Student: A tyrosine on a strand, in a site rich in arginine and lysine, stands out on our target, a bacterial YdhG-like domain-containing protein.

The target sequence is MPADPPVAKDIDEYIAGFPPAVQEILRRIRAIVREVAPDAVERISYRMPAFALDGIWIYFAAFKGHIGVYPPVRGNDRLNEALKPYKNEKGNLRFPFSRPIPYALIKRVVKALLEEHLERVALRRQARHKKRKTRSRAAR

The starting 73-residue minibinder is GLRRQLRRLKRRLRRLLARKRIIKRAMRAAGGGDPELTDALLTVKDAIDHVKTAIESTEDQIEDAEEQAEDSQ

Modelled complex:
């Protein structure tokens, strides 16, 4: 039986394990994420590249025939219409190597995922603030 | 390996879903608006999203590894 692929320690090592053409695609996607979210920190999580900004909000990986991007975009109906050719039956995004990689569309995905993440962070911070405010309401 | 990782992730997902149900029951009993329960709900939802992403990626990685083995025959 073949061994599981080794776990890369960082995104540089992850990228280095692929053929040169795939390395270039992965570098370009990494660059797009850095452009959209310059304060995000690189991670390896579940054996794939990820970016964190108050929690991990995007993952991407290379497979034999495609790039996967996770999680799916939940909102933004116009973007999800444009993504239909790239979704599998579960709704996961797959960008096949057999066609040009749509970097402009991927950038729209990255922006949408960041926006959705920041909304969740804000809601959580608001809940924590209300908790603190409730506890400190005293006399009247 | 990958298959053991997948089994662990599915077990964790079941536990997180159970916790989410408990929190939602507590929120209904409290009438909504409790900041402690809202914070807990948002935390467990984020964990569920992470685990679901990991499950999908792990399944894709298993499929990819099996295709590599077939091509070697």
């Amino acid at each position: 039986m073949p061994a599981d692929p080794p776990v890369a320690k960082d995104i540089d090592e992850y990228i280095a394990g692929f053929p040169p053409a795939v390395q270039e695609i992965l570098r370009r996607i990494r660059a797009i994420v850095r452009e959209v979210a310059p304060d995000a920190v690189e991670r390896i999580s579940y054996r794939m590249p990820a970016f964190a900004l108050d929690g991990i909000w995007i993952y991407f990986a290379a497979f034999k025939g495609h790039i996967g991007v996770y999680p799916p975009v939940r909102g933004n109906d116009r973007l999800n219409e444009a993504l239909k050719p790239y979704k599998n039956e579960k709704g996961n995004l797959r960008f096949p190597f057999s066609r040009p990689i749509p970097y402009a569309l991927i950038k729209r995905v990255v922006k949408a995922l960041l926006e959705e993440h920041l909304e969740r962070v804000a809601l959580r911070r608001q809940a924590r603030h209300k908790k603190r405010k409730t506890r400190s309401r005293a006399a009247r | 390996g990958l298959r053991r990782q997948l089994r662990r992730l599915k077990r964790r997902l079941r536990r997180l879903l159970a916790r989410k149900r408990i929190i939602k029951r507590a929120m209904r009993a409290a009438g909504g608006g409790d900041p402690e329960l809202t914070d807990a709900l948002l935390t467990v939802k984020d964990a569920i999203d992470h685990v679901k992403t990991a499950i999908e990626s792990t399944e894709d990685q298993i499929e990819d590894a099996e295709e590599q083995a077939e091509d070697s025959q």

How do they meet?

Tutor: That tyrosine is Y70. The binder's second helix runs across it, stretching from target K131 to K64, while the first helix touches target D4, Y46 and R47. All structures and binding outcomes here are computed, not measured.

Student: What does the binder mutation E36Q do?

Tutor: Predicted affinity is about the same. Glutamate and neutral glutamine both rest against target K131, so the charge seems dispensable. The starting design remains the current lead.

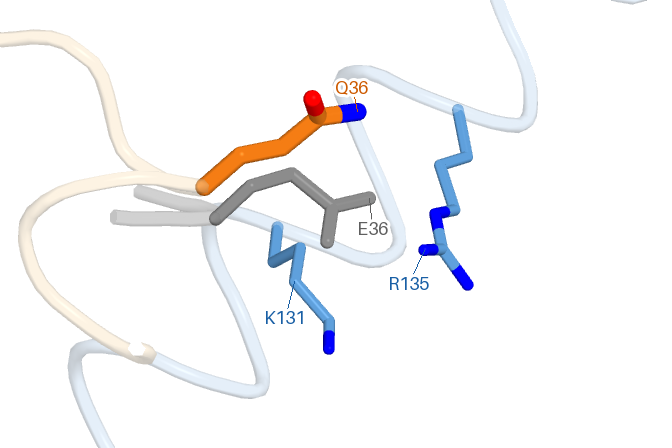
Binder E36Q near target K131 and R135, with the old side chain gray, the new one orange and target residues blue. Only one of the repeated predictions is pictured each time, with dashes for its possible hydrogen bonds; some don't hold up in repeat predictions, and the text doesn't count them.

Student: And lengthening an acid, with D49E?

Tutor: Predicted binding hardly changes. Either acid forms a salt bridge with target R74, whose flexible side chain may accommodate both lengths. D49 stays.

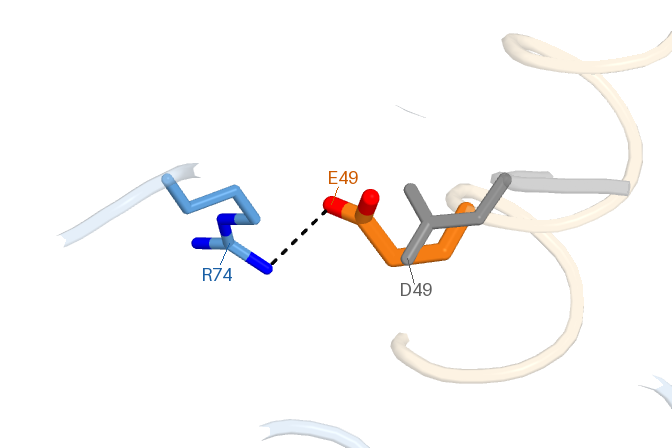
Binder D49E beside target R74.

Student: What about P35A?

Tutor: It is a comparable predicted binder, and is not kept. Alanine lies against target K130 and K131 as proline does, suggesting the ring is not essential.

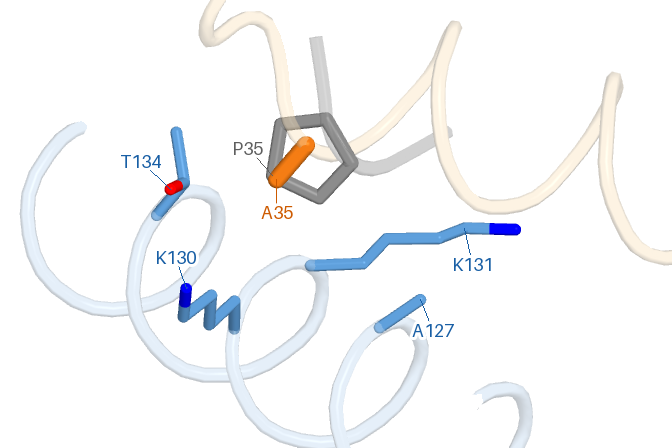
Binder P35A with target A127, K130 and K131.

Student: Does adding an acid through T43D matter?

Tutor: It is predicted to weaken binding. Threonine only grazes target R124, while aspartate makes a salt bridge with R128. That looks favorable, so the contacts don't explain the loss. T43 stays.

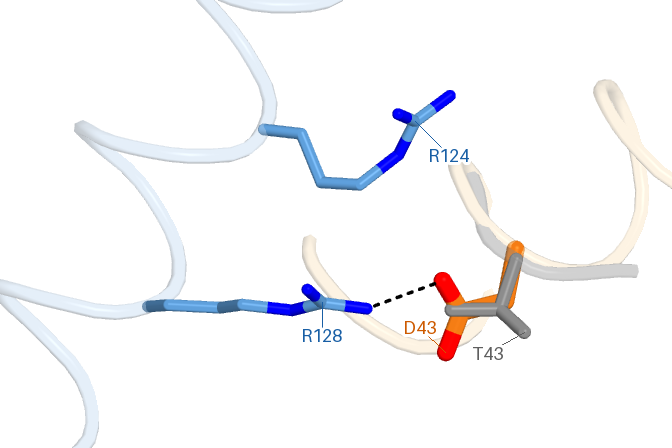
Binder T43D near target R124 and R128.

Student: And the longer acid, T43E?

Tutor: Predicted affinity is level with the current lead, which stands. Glutamate turns the light touch on target R124 into close contact and a salt bridge. With either acid, a new charge pair brings no predicted gain.

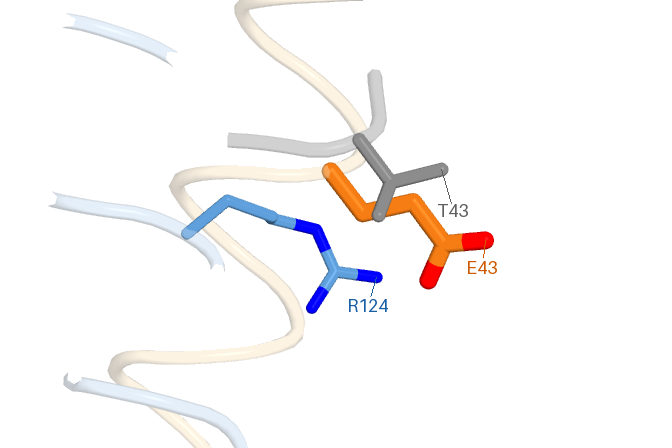
Binder T43E beside target R124.

Student: What happens with E56D?

Tutor: Predicted affinity increases, and this variant becomes the current lead. Glutamate contacts target N92, whereas aspartate lies against Y70 as well. Binder D60 also gains a salt bridge with target K90. The shorter acid probably fits better beside the tyrosine.

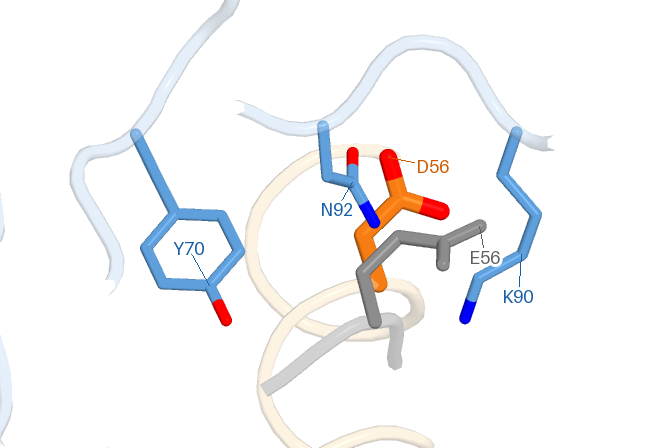
Binder E56D among target Y70, K90 and N92.

Student: And S57G next door?

Tutor: That is a predicted gain, so G57 joins D56 in the current lead. Serine presses against target M48 and Y70, while glycine scarcely reaches them. Removing the side chain may relieve crowding, despite glycine's usual cost to helix stability.

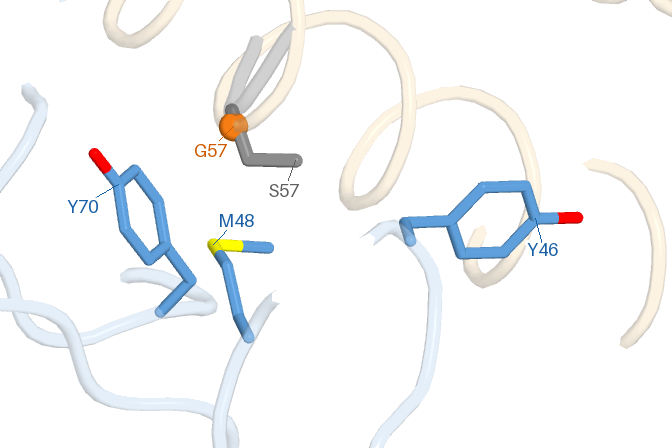
Binder S57G with target Y46, M48 and Y70.

Student: How does Q61M fare?

Tutor: Predicted affinity is lower, so Q61 stays. Glutamine touches target F63 and hydrogen-bonds to the backbone of Y46. Methionine contacts target R47, M48 and F63 but gives up that bond, a trade that seems unfavorable in this background.

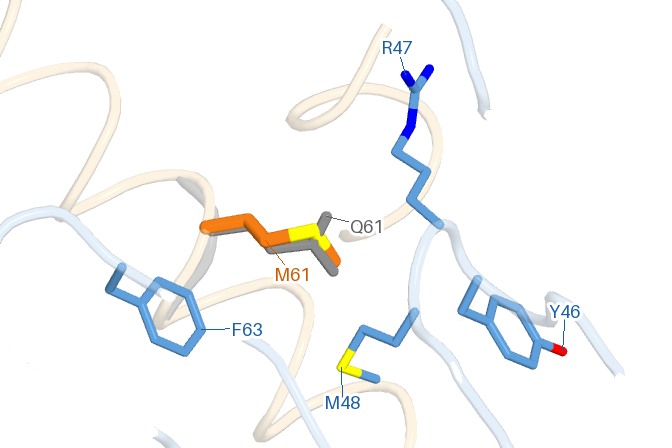
Binder Q61M among target Y46, R47, M48 and F63.

Student: Suppose L2Y, Q5H, P35Y and D56Y come together?

Tutor: The predicted loss is large, and none is kept. In the first helix, position 2 lets go of target R47, and position 5 of target Y46. Binder Y35 trades target K131 for A127, and Y56 adds target P72 to its neighbors. Binder Q61 loses its backbone hydrogen bond, although D49 gains a salt bridge with target R120. A loosened first helix or bulk at 56 could be responsible, but neither is isolated.

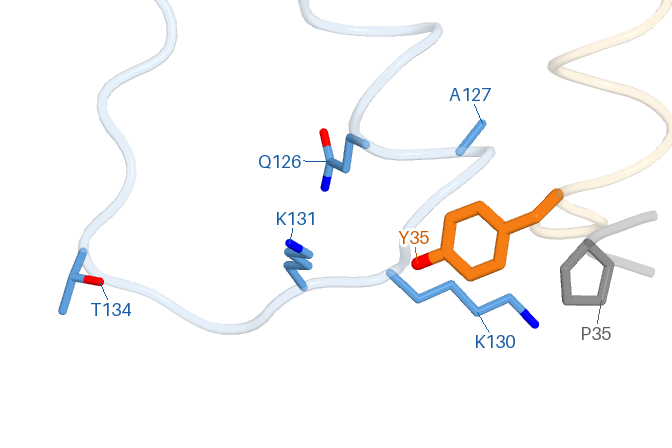
Binder P35Y near target A127, K130 and K131.

Student: What about K45E, A54G, D60N and Q61M?

Tutor: This variant is a better predicted binder, and all four mutations enter the current lead. Binder E45 brushes target R74, where lysine had no steady partner, and G54 only skims target Y46, which alanine leaned on. N60 stays against target F63 but loses Y70, and exchanges salt bridges with K90 and R94 for a hydrogen bond to R94. M61 contacts target R47 and F63, again without the backbone bond. Binder P35 and T38 also gain contact with target A127.

Reversing the charge at 45 may suit this basic surface, but no mutation can take the credit. Since Q61M alone is a predicted loss, its companions may either outweigh it or change its fit.

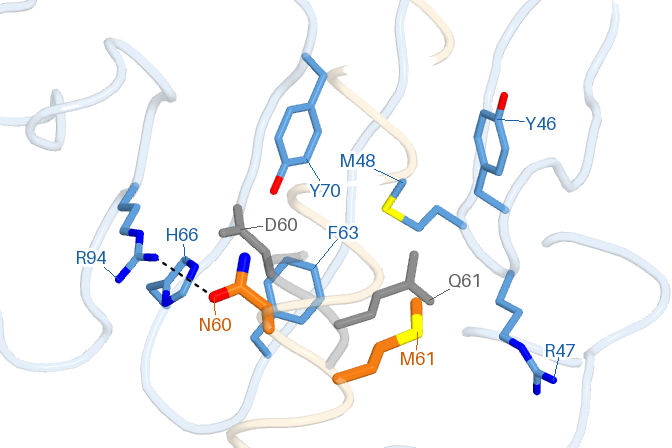
Binder D60N and Q61M with target Y46, R47, F63, Y70 and R94.

Student: What does S72N do?

Tutor: Predicted affinity is essentially unchanged. Near the binder's C-terminus, neither residue holds a lasting contact with the target. S72 stays.

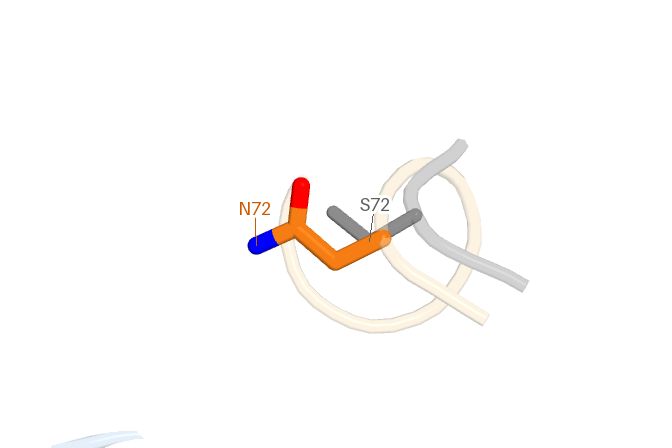
Binder S72N, with no target residue close enough to draw.

Student: And L2E, L42F, N60Q and A65P?

Tutor: Predicted affinity decreases sharply, so the current lead stands. Binder E2 forms a salt bridge with target R47 but loses leucine's contact with D4, including a backbone hydrogen bond. F42 adds target A127 to L123 and R124. Q60 gains target H66 but drops the hydrogen bond to R94. Position 65 has no steady target contact either way, yet proline lacks the backbone NH a helix uses and could distort it. That is a plausible cause, though not tested separately.

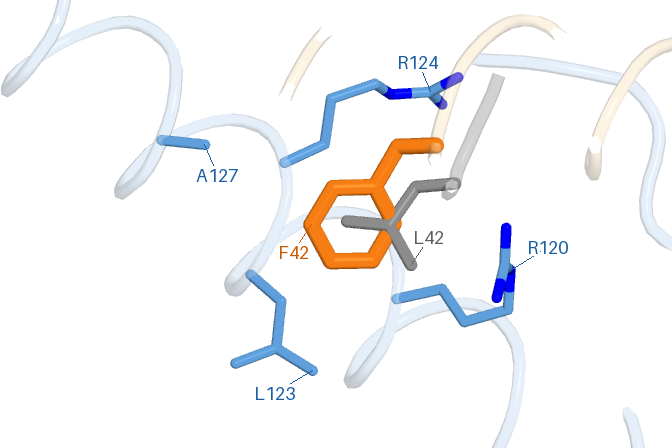
Binder L42F among target R120, L123, R124 and A127.

Student: How about D46E, D49T, T53I and E67A?

Tutor: Predicted binding is much the same, and none carries forward. Binder E46 makes salt bridges with target R120 and R124, where aspartate just grazed R120, and I53 adds target P71 to Y59 and Y70. Meanwhile, T49 loses the salt bridge to target R74, and A67 the one to K64. Gains and losses may cancel.

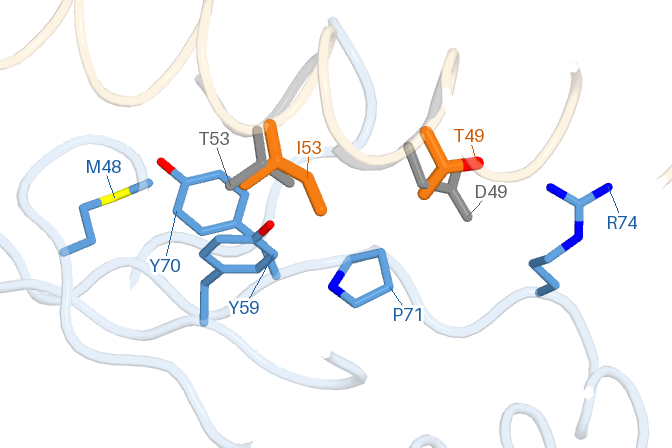
Binder T53I and D49T with target Y59, Y70, P71 and R74.

Student: What follows from T38V, D46Q, D49F and D56I?

Tutor: They make a poorer predicted binder, which is set aside. Binder V38 keeps contact with target A127, and Q46 hydrogen-bonds to target R120 and the I56 backbone. F49 nestles against target W57, Y59 and P71 but forfeits the R74 salt bridge. I56 still touches target Y70 and N92, without aspartate's hydrogen bonds to them. The added hydrophobic contact may not repay those polar losses.

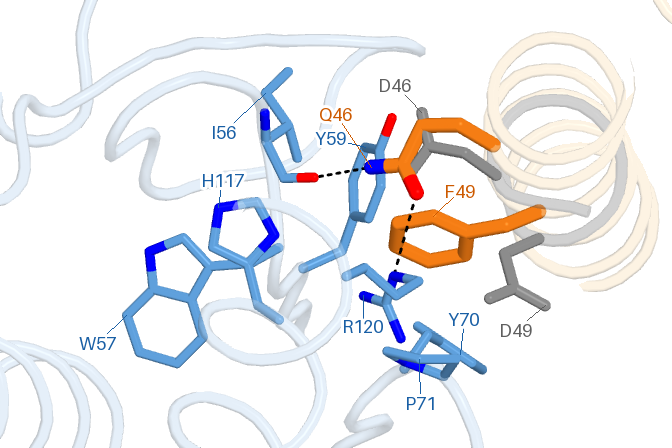
Binder D49F and D46Q with target I56, W57, Y59, P71 and R120.

Student: And D56M, G57S, N60D and M61Q?

Tutor: Together they are predicted to weaken binding, and are not kept. Three restore starting residues: S57 presses on target M48 and Y70, D60 regains its salt bridge with target R94, and Q61 its bond to the target Y46 backbone. M56 reaches target P72 but loses the hydrogen bonds to Y70 and N92. This fits a preference for D56 and G57, without separating their effects.

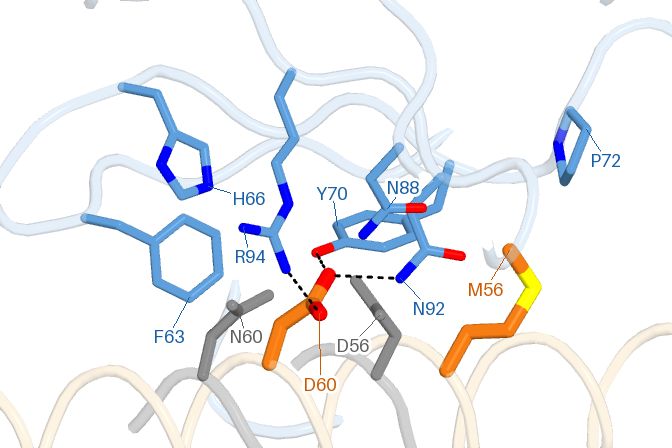
Binder D56M and N60D with target F63, Y70, P72, N92 and R94.

Student: What about E36D?

Tutor: Predicted affinity holds steady, so E36 stays. Aspartate keeps the contact with target K131 and adds a salt bridge, again suggesting that charge pairing matters little here.

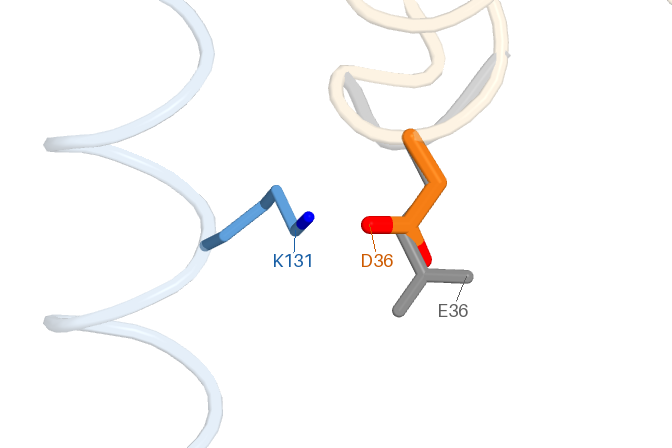
Binder E36D beside target K131.

Student: Which design is best overall?

Tutor: The current lead, carrying K45E, A54G, E56D, S57G, D60N and Q61M. Its predicted affinity is far higher than the starting design's, and its interface is modelled with confidence.

Its sequence is GLRRQLRRLKRRLRRLLARKRIIKRAMRAAGGGDPELTDALLTVEDAIDHVKTGIDGTENMIEDAEEQAEDSQ

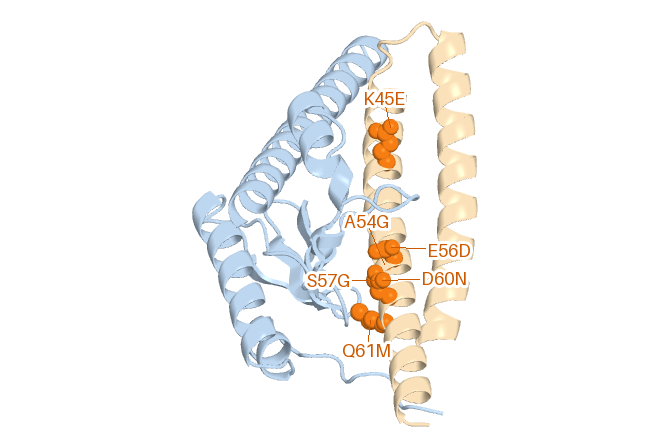
The final complex, with the target pale blue, the binder pale orange and side chains changed from the start as orange spheres.

Student: So what does this target want from a binder?

Tutor: The predictions favor a helix with small residues facing target Y70: aspartate at 56, hydrogen-bonding to Y70 and N92, and glycine at 57. Each has support from a single mutation, whereas binder E45, G54, N60 and M61 are favored only as a group.

Around that center, binder acids D39, D49, E59, E67 and D71 pair with the target's arginines and lysines. Binder leucines 2, 9 and 42 supply nonpolar contact, H50 and T53 meet target Y59, and N60, M61 and D64 gather around target F63.

The predictions disfavor aspartate at 43 and methionine at 61 introduced alone. Less certainly, because the mutations come in groups, they argue against large or hydrophobic residues at 56, replacing L2, and proline at 65. Even on this basic surface, they appear to favor close fit over extra salt bridges.